# Side-chain edits in a minibinder against a PadR family regulator

The site on this target, a PadR family transcriptional regulator from the Terrabacteria group, poses a mixed chemical problem. Its helices present aromatic and aliphatic side chains alongside accessible backbone groups, and several lysines lie nearby. A binder has to cover the nonpolar surface while leaving the polar groups with partners or with access to water. All structures and outcomes here are computed from modelled interfaces, not measured.

Target sequence: MTTKILKLTPLTEATYYTLLALNEPLHGYGIIKKVEEMTSGRLILAAGTLYGVLTSLQKYQLIELDHEEEDNKKKKVYRITPLGRDLLDYELRRLEEMVANGKRGVSK

Starting binder, 68 residues: QREESREEIYDGFDEFLGEMMDRRERRRRRRRRGRGPPSASPLDDAADAADDAEFQAAAAVFDALLSA

In silico complex, binder last:
Amino acid sequence: MTTKILKLTPLTEATYYTLLALNEPLHGYGIIKKVEEMTSGRLILAAGTLYGVLTSLQKYQLIELDHEEEDNKKKKVYRITPLGRDLLDYELRRLEEMVANGKRGVSK
Amino acid sequence: QREESREEIYDGFDEFLGEMMDRRERRRRRRRRGRGPPSASPLDDAADAADDAEFQAAAAVFDALLSA
């Protein structure tokens, strides 16, 4: 089922936003730019961090190669898989629970 | 100038990243199919670790150039 990918949770912010960014096909630098944009400049992924995230996501088949850009040799474009979307959905539910509980605890 | 240098840095990053990702994926697929030696996993793990170290060394330089 999905027991193997549950070992990846809870996701780091780097992993979460990288996977989320790949809802559209992106190359490596494009991912860095997209994550920076989504977080309004708060999260700027270092090259080494992105490499570690991408190799792990690929290992678990949460992302896949989408295509290689014809005009930019060896630039590879990646995208999220259906399994990767399932993991995002699971993590989102976990975060929603944390937010809901936090709001109840703070508002007392 | 600086803008041209940054584009070259970005292209180099994407090329290197793609090569390392491709090597790792090809080793993974070969291992799953079992066409190589049945006990090749330790050698593949060492190759993955060497590639990871190579990338991380380059990544430090790459990150410094991009942040300049």

The binder meets the target with two helices. On the first, Tyr10, Phe13, Leu17 and Met21 lie along a target surface that includes Tyr29, Ile32, Tyr51 and Leu54. On the second, Asp52 and Phe55 meet target Tyr51, while Ala59 and Asp63 meet target Ala47.

Design 1. With Glu19Asp applied, predicted binding stays about the same. Glu19, on the binder's first helix, has no stable contact with the target, and the shorter aspartate keeps the charge while only grazing target Lys76. The starting design is retained.

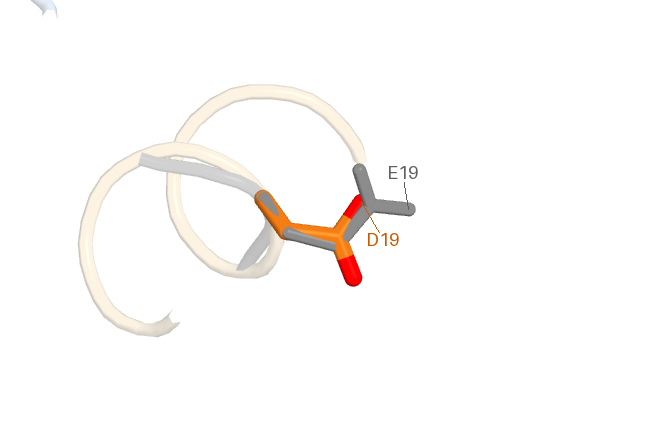
Glu19Asp is shown with the old side chain gray and the new one orange; target residues, blue in close-ups, are too distant to be drawn here. Each close-up shows one of several predicted models, with close polar atoms joined by dashes; the text goes by what most predictions agree on, which may be fewer bonds.

Design 2. If Arg28Leu goes ahead, the best design so far is expected to be outperformed. On the first helix, arginine only brushes target Lys59 and Gln61, whereas leucine rests against target Gln58 and Lys59. Binder Glu25 loses its contact with Gln58. Leucine plausibly suits the hydrocarbon portions of these side chains, and it removes a positive charge beside a lysine. The edit is carried forward.

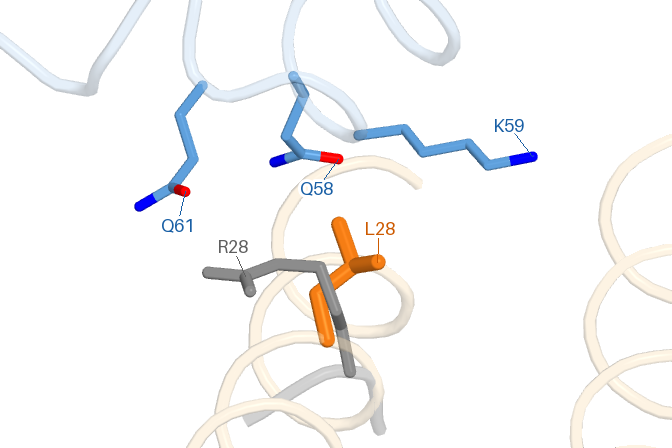
Arg28Leu is shown with target Gln58, Lys59 and Gln61.

Design 3. Per the model, binding after Met21Leu and Arg32Ile moves neither up nor down relative to the best design so far. Leu21 keeps methionine's packing against target Leu54, Thr55 and Tyr78 and the backbone hydrogen bond to target Gln58, although packing on Gln58 recedes. Ile32 makes less contact with target Gln61 than arginine does. Neither edit is kept.

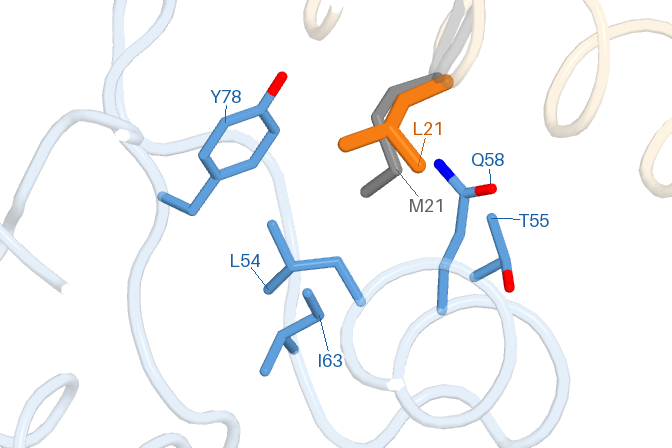
Met21Leu is shown with target Leu54, Thr55, Gln58, Ile63 and Tyr78.

Design 4. The Tyr10Ile and Leu66Met variant looks, in the prediction, like a far better binder than the best design so far. Ile10 gives up tyrosine's hydrogen bond to target Tyr29 but still lies against the ring. From the second helix, Met66 reaches the same ring, where leucine has no lasting contact, and binder Phe62 joins it. Enclosing Tyr29 in nonpolar groups from both helices may explain the gain, though the edits are not separated. Both are carried forward.

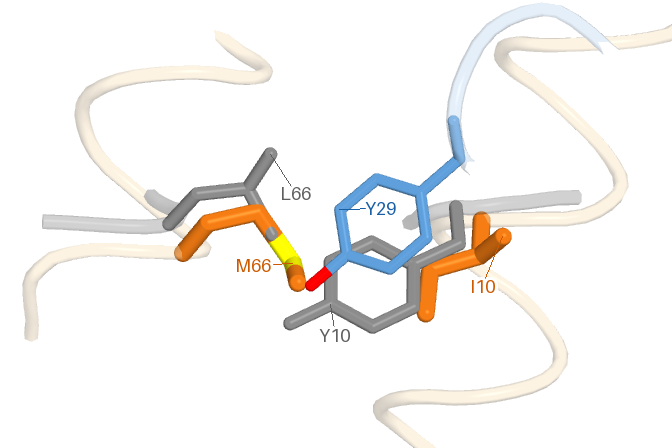
Tyr10Ile and Leu66Met are shown with target Tyr29.

Design 5. The binder with Arg6Tyr, Phe13Ala, Arg32Gln and Phe55Leu is predicted to underperform the best design so far by a wide margin. It cannot be placed reliably, so only the old contacts are known. Phe13 covers target Gly28, Tyr29, Ile32 and Ala47, and Phe55 meets target Tyr51. Arg6 skims target Tyr29, and Arg32 contacts target Gln61. Lost aromatic packing is a plausible cause, but no edit is isolated, and all are discarded.

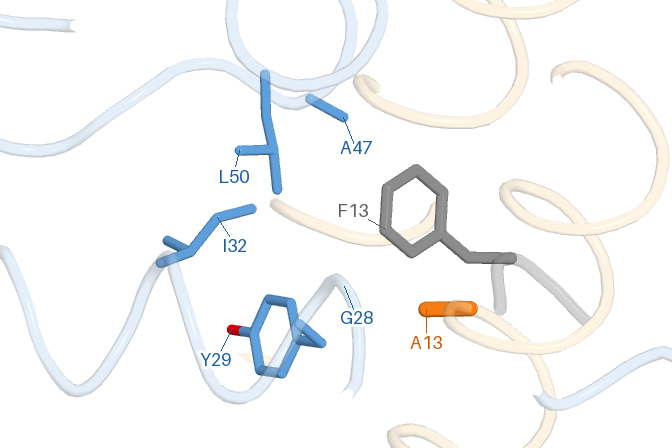
Phe13Ala is shown with target Gly28, Tyr29, Ile32, Ala47 and Leu50.

Design 6. Incorporating Arg6Asp and Leu28Val is expected to reduce affinity. Asp6 loses arginine's faint contact with target Tyr29. Val28 no longer reaches target Gln58 or Lys59, although binder Glu25 returns to Gln58. Valine's shorter reach and lower helix propensity may matter, as may the charge reversal at position 6. The pair is dropped.

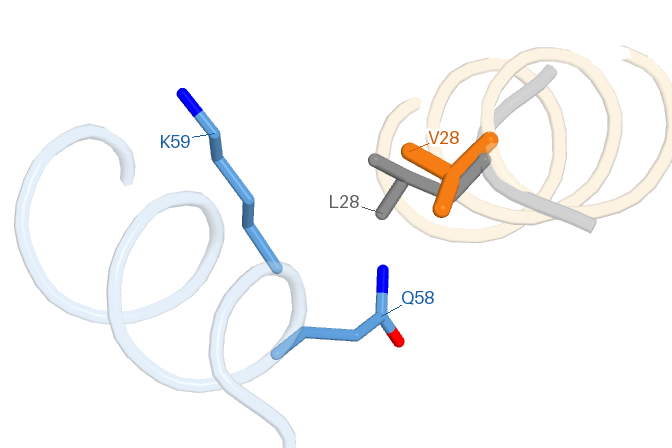
Leu28Val is shown with target Gln58 and Lys59.

Design 7. With Glu15Arg, Arg24Tyr, Asp52Glu and Phe62Trp applied, modelled binding is roughly maintained. Tyr24 keeps arginine's contact with target Thr55 and adds target Lys59. However, Arg15 loses the hydrogen bond to target Asn72, Glu52 touches target Tyr51 without aspartate's hydrogen bond, and Trp62 leaves target Tyr29 and scarcely meets Ala47. Gains and losses may cancel, or each may be small. None of the edits is kept.

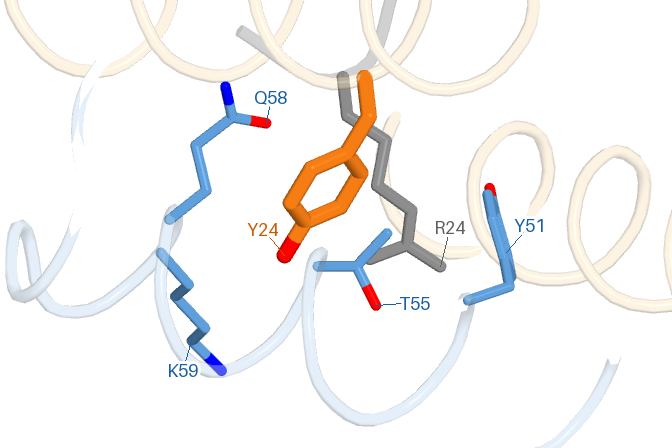
Arg24Tyr is shown with target Tyr51, Thr55, Gln58 and Lys59.

Design 8. If Met21Leu goes ahead alone, the best design so far is predicted to be matched. Leucine reproduces methionine's contacts with target Leu54, Thr55, Gln58 and Tyr78, including the backbone hydrogen bond. This patch appears to accept either of these similarly sized nonpolar side chains. The edit is not adopted here.

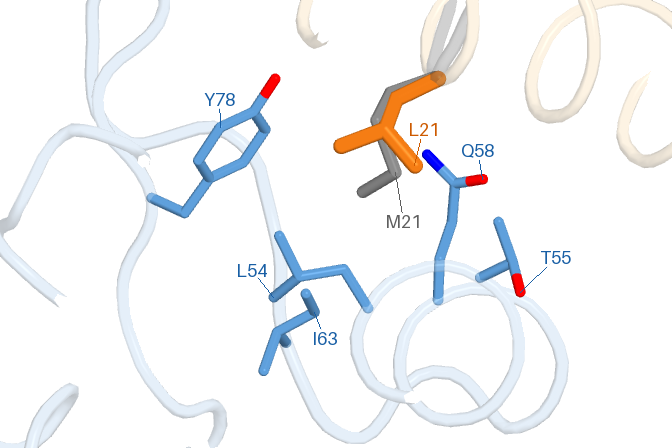
Met21Leu is shown beside target Leu54, Thr55, Gln58, Ile63 and Tyr78.

Design 9. Per the model, binding after Ile10Tyr and Phe55Ile moves sharply downward. Beforehand, Ile10 lies against target Tyr29 and Phe55 against target Tyr51; afterwards, no dependable binding arrangement emerges. Earlier designs dock with Tyr10, and design 5 also replaces Phe55, so suspicion falls on the loss of that ring, though the reversion may contribute. Both edits are rejected.

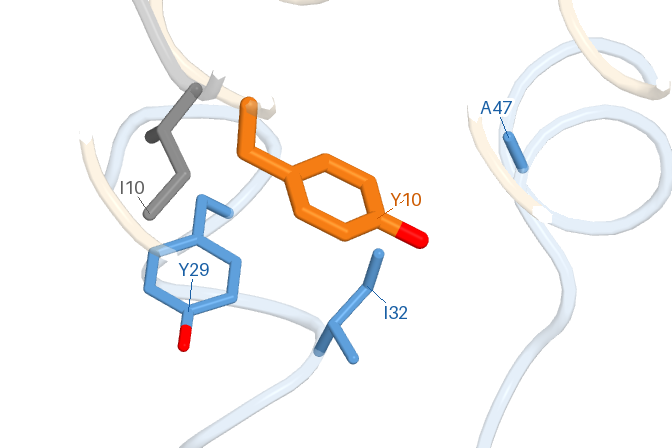
Ile10Tyr is shown with target Tyr29, Ile32 and Ala47.

Design 10. The Glu15Leu and Leu17Ile variant looks like a worse binder than the best design so far in the computation. Leu15 cannot make glutamate's hydrogen bond to target Asn72 and only skims the neighbouring lysines. Ile17 contacts target Leu50 in place of Leu54, and binder Phe13 loses target Gly28. Either the lost polar contact or the altered branching at position 17 could be responsible. Neither edit is kept.

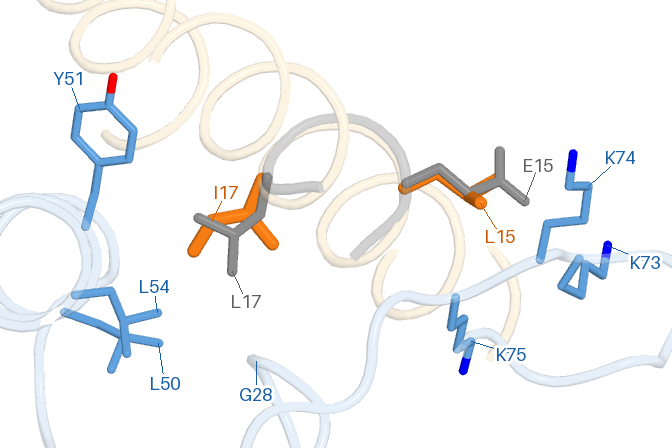
Leu17Ile and Glu15Leu are shown with target Gly28, Leu50, Tyr51, Leu54 and Lys73 to Lys75.

Design 11. The binder with Ser5Ile, Met20Thr, Met21Leu and Glu25Leu is predicted to outbind the best design so far. All four lie on the first helix. Leu25 settles against target Gln58, which glutamate hardly reaches. Leu21 trades packing on Gln58 for target Tyr51, Thr20 preserves methionine's contact with that tyrosine, and position 5 remains off the interface. A longer nonpolar face may help. Met21Leu alone is neutral in design 8, so the gain presumably involves the other edits or the combination. All four are carried forward.

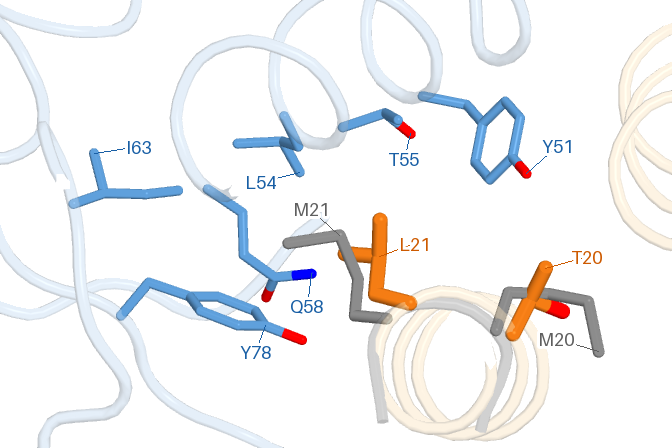
Met21Leu and Met20Thr are shown with target Tyr51, Leu54, Thr55, Gln58 and Tyr78.

Design 12. Incorporating Arg24Asn is expected to lower affinity. Arginine lies against target Thr55, whereas asparagine gives up that contact and hydrogen bonds to target Tyr51. The backbone hydrogen bond from binder Leu21 to target Gln58 also disappears. Asparagine seems too short to cover Thr55, and its new bond apparently does not compensate. Arg24 stays.

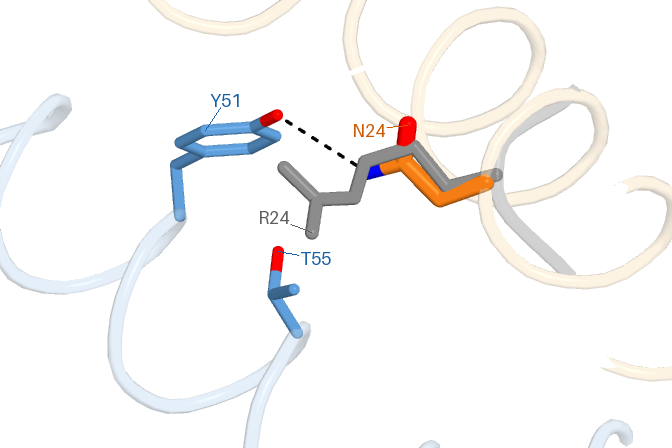
Arg24Asn is shown with target Tyr51 and Thr55.

Design 13. With Asp14Lys, Arg24Met, Leu28Lys and Phe62Trp applied, predicted binding is greatly reduced. The model finds no trustworthy placement. Asp14 normally hydrogen bonds to target His27 and the backbone of Gly28 and Tyr29, an acceptor role that lysine's side chain cannot fill. Lys28 would put positive charge beside target Lys59, and the other edits change residues touching target Thr55, Tyr29 and Ala47. The charge changes are reasonable but unproven suspects. All four edits are discarded.

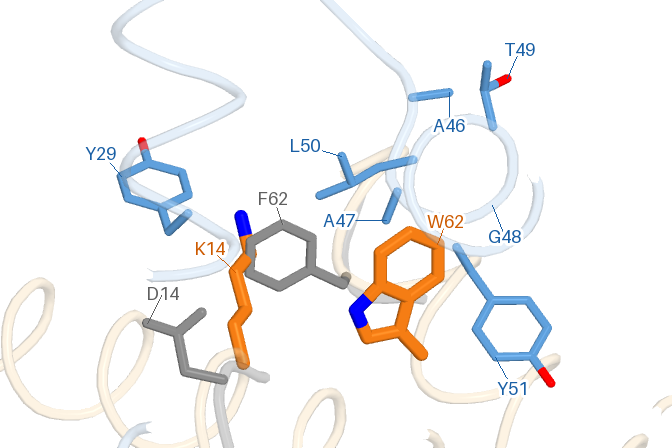
Asp14Lys and Phe62Trp, laid onto the earlier design's pose, are shown with target Tyr29 and Ala46 to Tyr51.

Design 14. If Glu19Asp is made on the current sequence, the best design so far is expected to be equalled. Aspartate now forms a salt bridge with target Lys76, which glutamate only brushes. The cost of taking both charges partly out of water may offset their attraction. The edit is not kept.

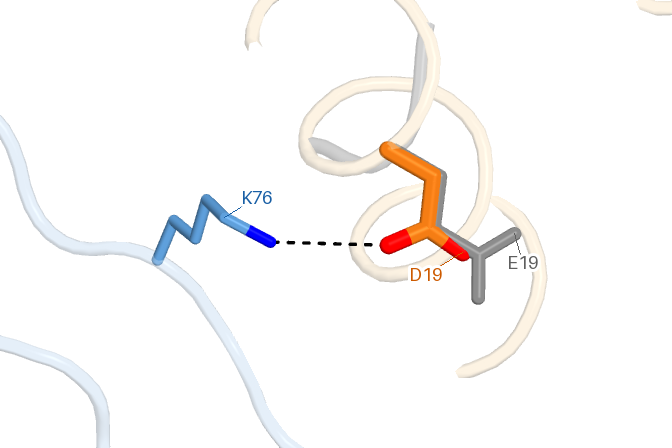
Glu19Asp is shown with target Lys76.

Design 15. Per the model, binding after Asp51Gln moves downward relative to the best design so far. At this position on the binder's second helix, both aspartate and glutamine make only marginal contact with target Tyr51. The contacts do not explain the loss. Asp51 stays.

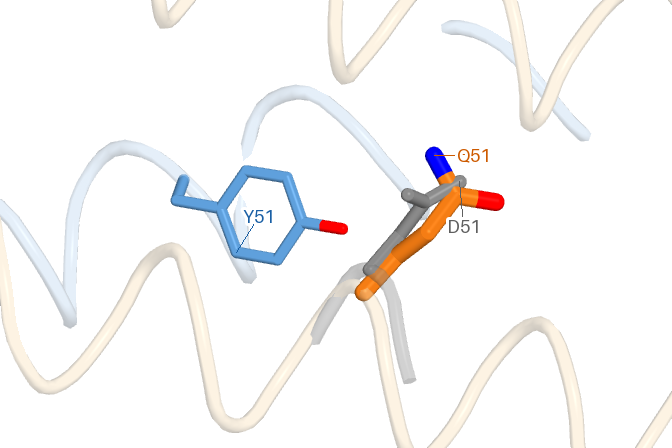
Binder edit Asp51Gln is shown with target Tyr51.

Design 16. The Ile10Met and Asp52Ile variant looks, by prediction, like a far worse binder than the best design so far. Its position on the target is uncertain. Before the edits, Ile10 contacts target Tyr29, and Asp52 both touches and hydrogen bonds to target Tyr51. Design 7 loses that bond without a net penalty, so the bond alone is an unlikely explanation. Removing the acidic group altogether, or changing shape at position 10, may matter more. Both edits are dropped.

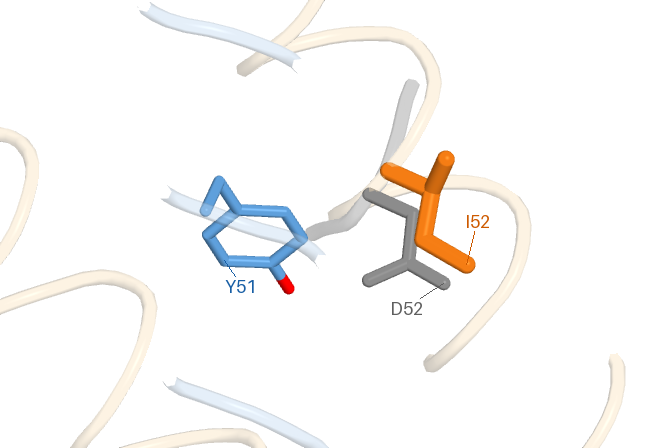
Asp52Ile is shown with target Tyr51.

Design 17. The binder with Glu19Asp and Ala57Arg matches the best design so far in computed binding. Asp19 again turns a faint contact with target Lys76 into a salt bridge. Position 57, on the second helix, has no persistent target contact as either alanine or arginine, while binder Arg32 comes near the like-charged target Lys4. Neither edit is kept.

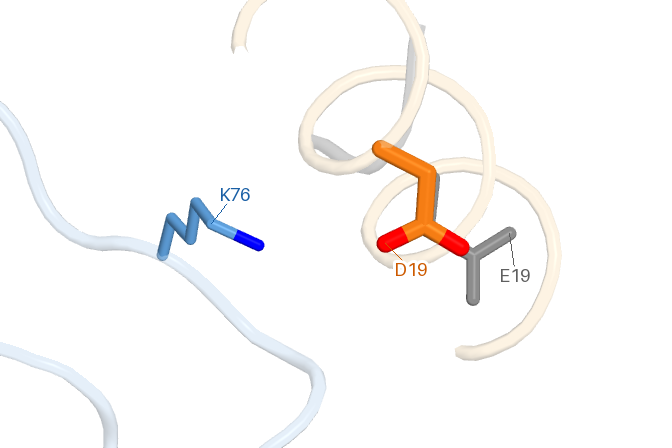
Glu19Asp is shown beside target Lys76.

Design 18. Incorporating Leu17Ile and Ala59Phe is predicted to reduce affinity greatly. No reliable complex results. In the unedited binder, Leu17 lies against target Tyr51 and Leu54, and Ala59 against target Ala47. Phenylalanine may not fit where a methyl group already touches the target, but Leu17Ile also accompanies the loss in design 10, so the cause remains open. Both edits are rejected.

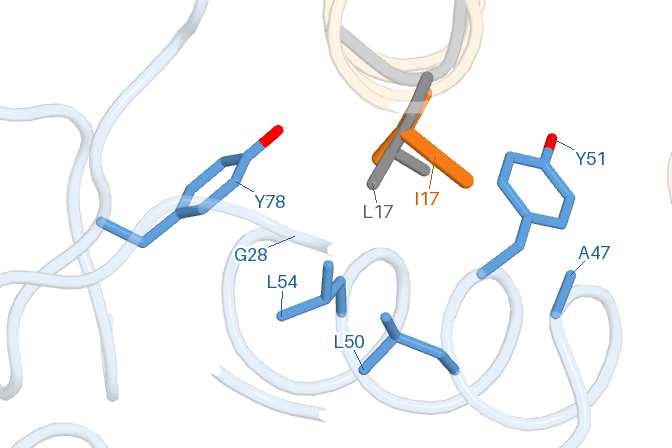
Leu17Ile is shown with target Gly28, Ala47, Leu50, Tyr51, Leu54 and Tyr78.

Design 19. With Arg24Lys applied, modelled binding is essentially maintained. Lysine lightly touches target Tyr51 and Thr55, replacing arginine's firmer contact with Thr55. The backbone hydrogen bond from binder Leu21 to target Gln58 is lost, as in design 12, which suggests that asparagine's penalty owes more to length or charge than to that bond. Arg24 is retained.

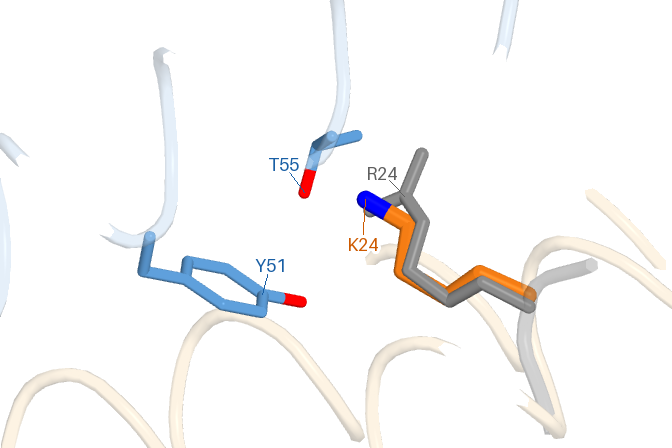
Arg24Lys is shown with target Tyr51 and Thr55.

The best design overall is design 11, which is predicted to bind far better than the start and has a confidently modelled interface. It carries Ser5Ile, Tyr10Ile, Met20Thr, Met21Leu, Glu25Leu, Arg28Leu and Leu66Met.

Final sequence: QREEIREEIIDGFDEFLGETLDRRLRRLRRRRRGRGPPSASPLDDAADAADDAEFQAAAAVFDALMSA

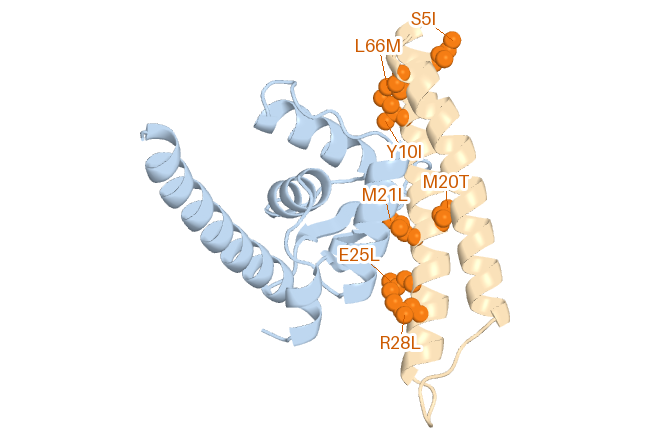
The final complex is shown with the target pale blue, the binder pale orange and the side chains that differ from the start as orange spheres.

The predictions favor a binder that surrounds target Tyr29 and Tyr51 from both helices. Binder Ile10, Phe13, Phe62 and Met66 give Tyr29 a nonpolar enclosure, while binder Leu17, Thr20, Leu21, Asp52 and Phe55 gather around Tyr51. Further along the first helix, the favored side chains are leucine or methionine at 21, a long positive residue at 24 near target Thr55, and leucine at 28 against target Lys59. Binder Leu25, gained as part of a group, extends this face to target Gln58.

Polar groups complete the modelled interface. Binder Asp14, Gln56 and Asp63 hydrogen bond to the target backbone, and Asp11 pairs with target Lys73 and Lys75, although none is tested alone. Aspartate is also favored over glutamine at binder position 51, for reasons the contacts do not reveal.

The predictions disfavor asparagine at binder position 24 and give no reward for an added salt bridge at 19. On the weaker evidence of combined edits, they also favor keeping the aromatic rings at 13 and 55, the acids at 14 and 52 and a small residue at 59, and avoiding beta-branched side chains in place of the leucines at 17 and 28.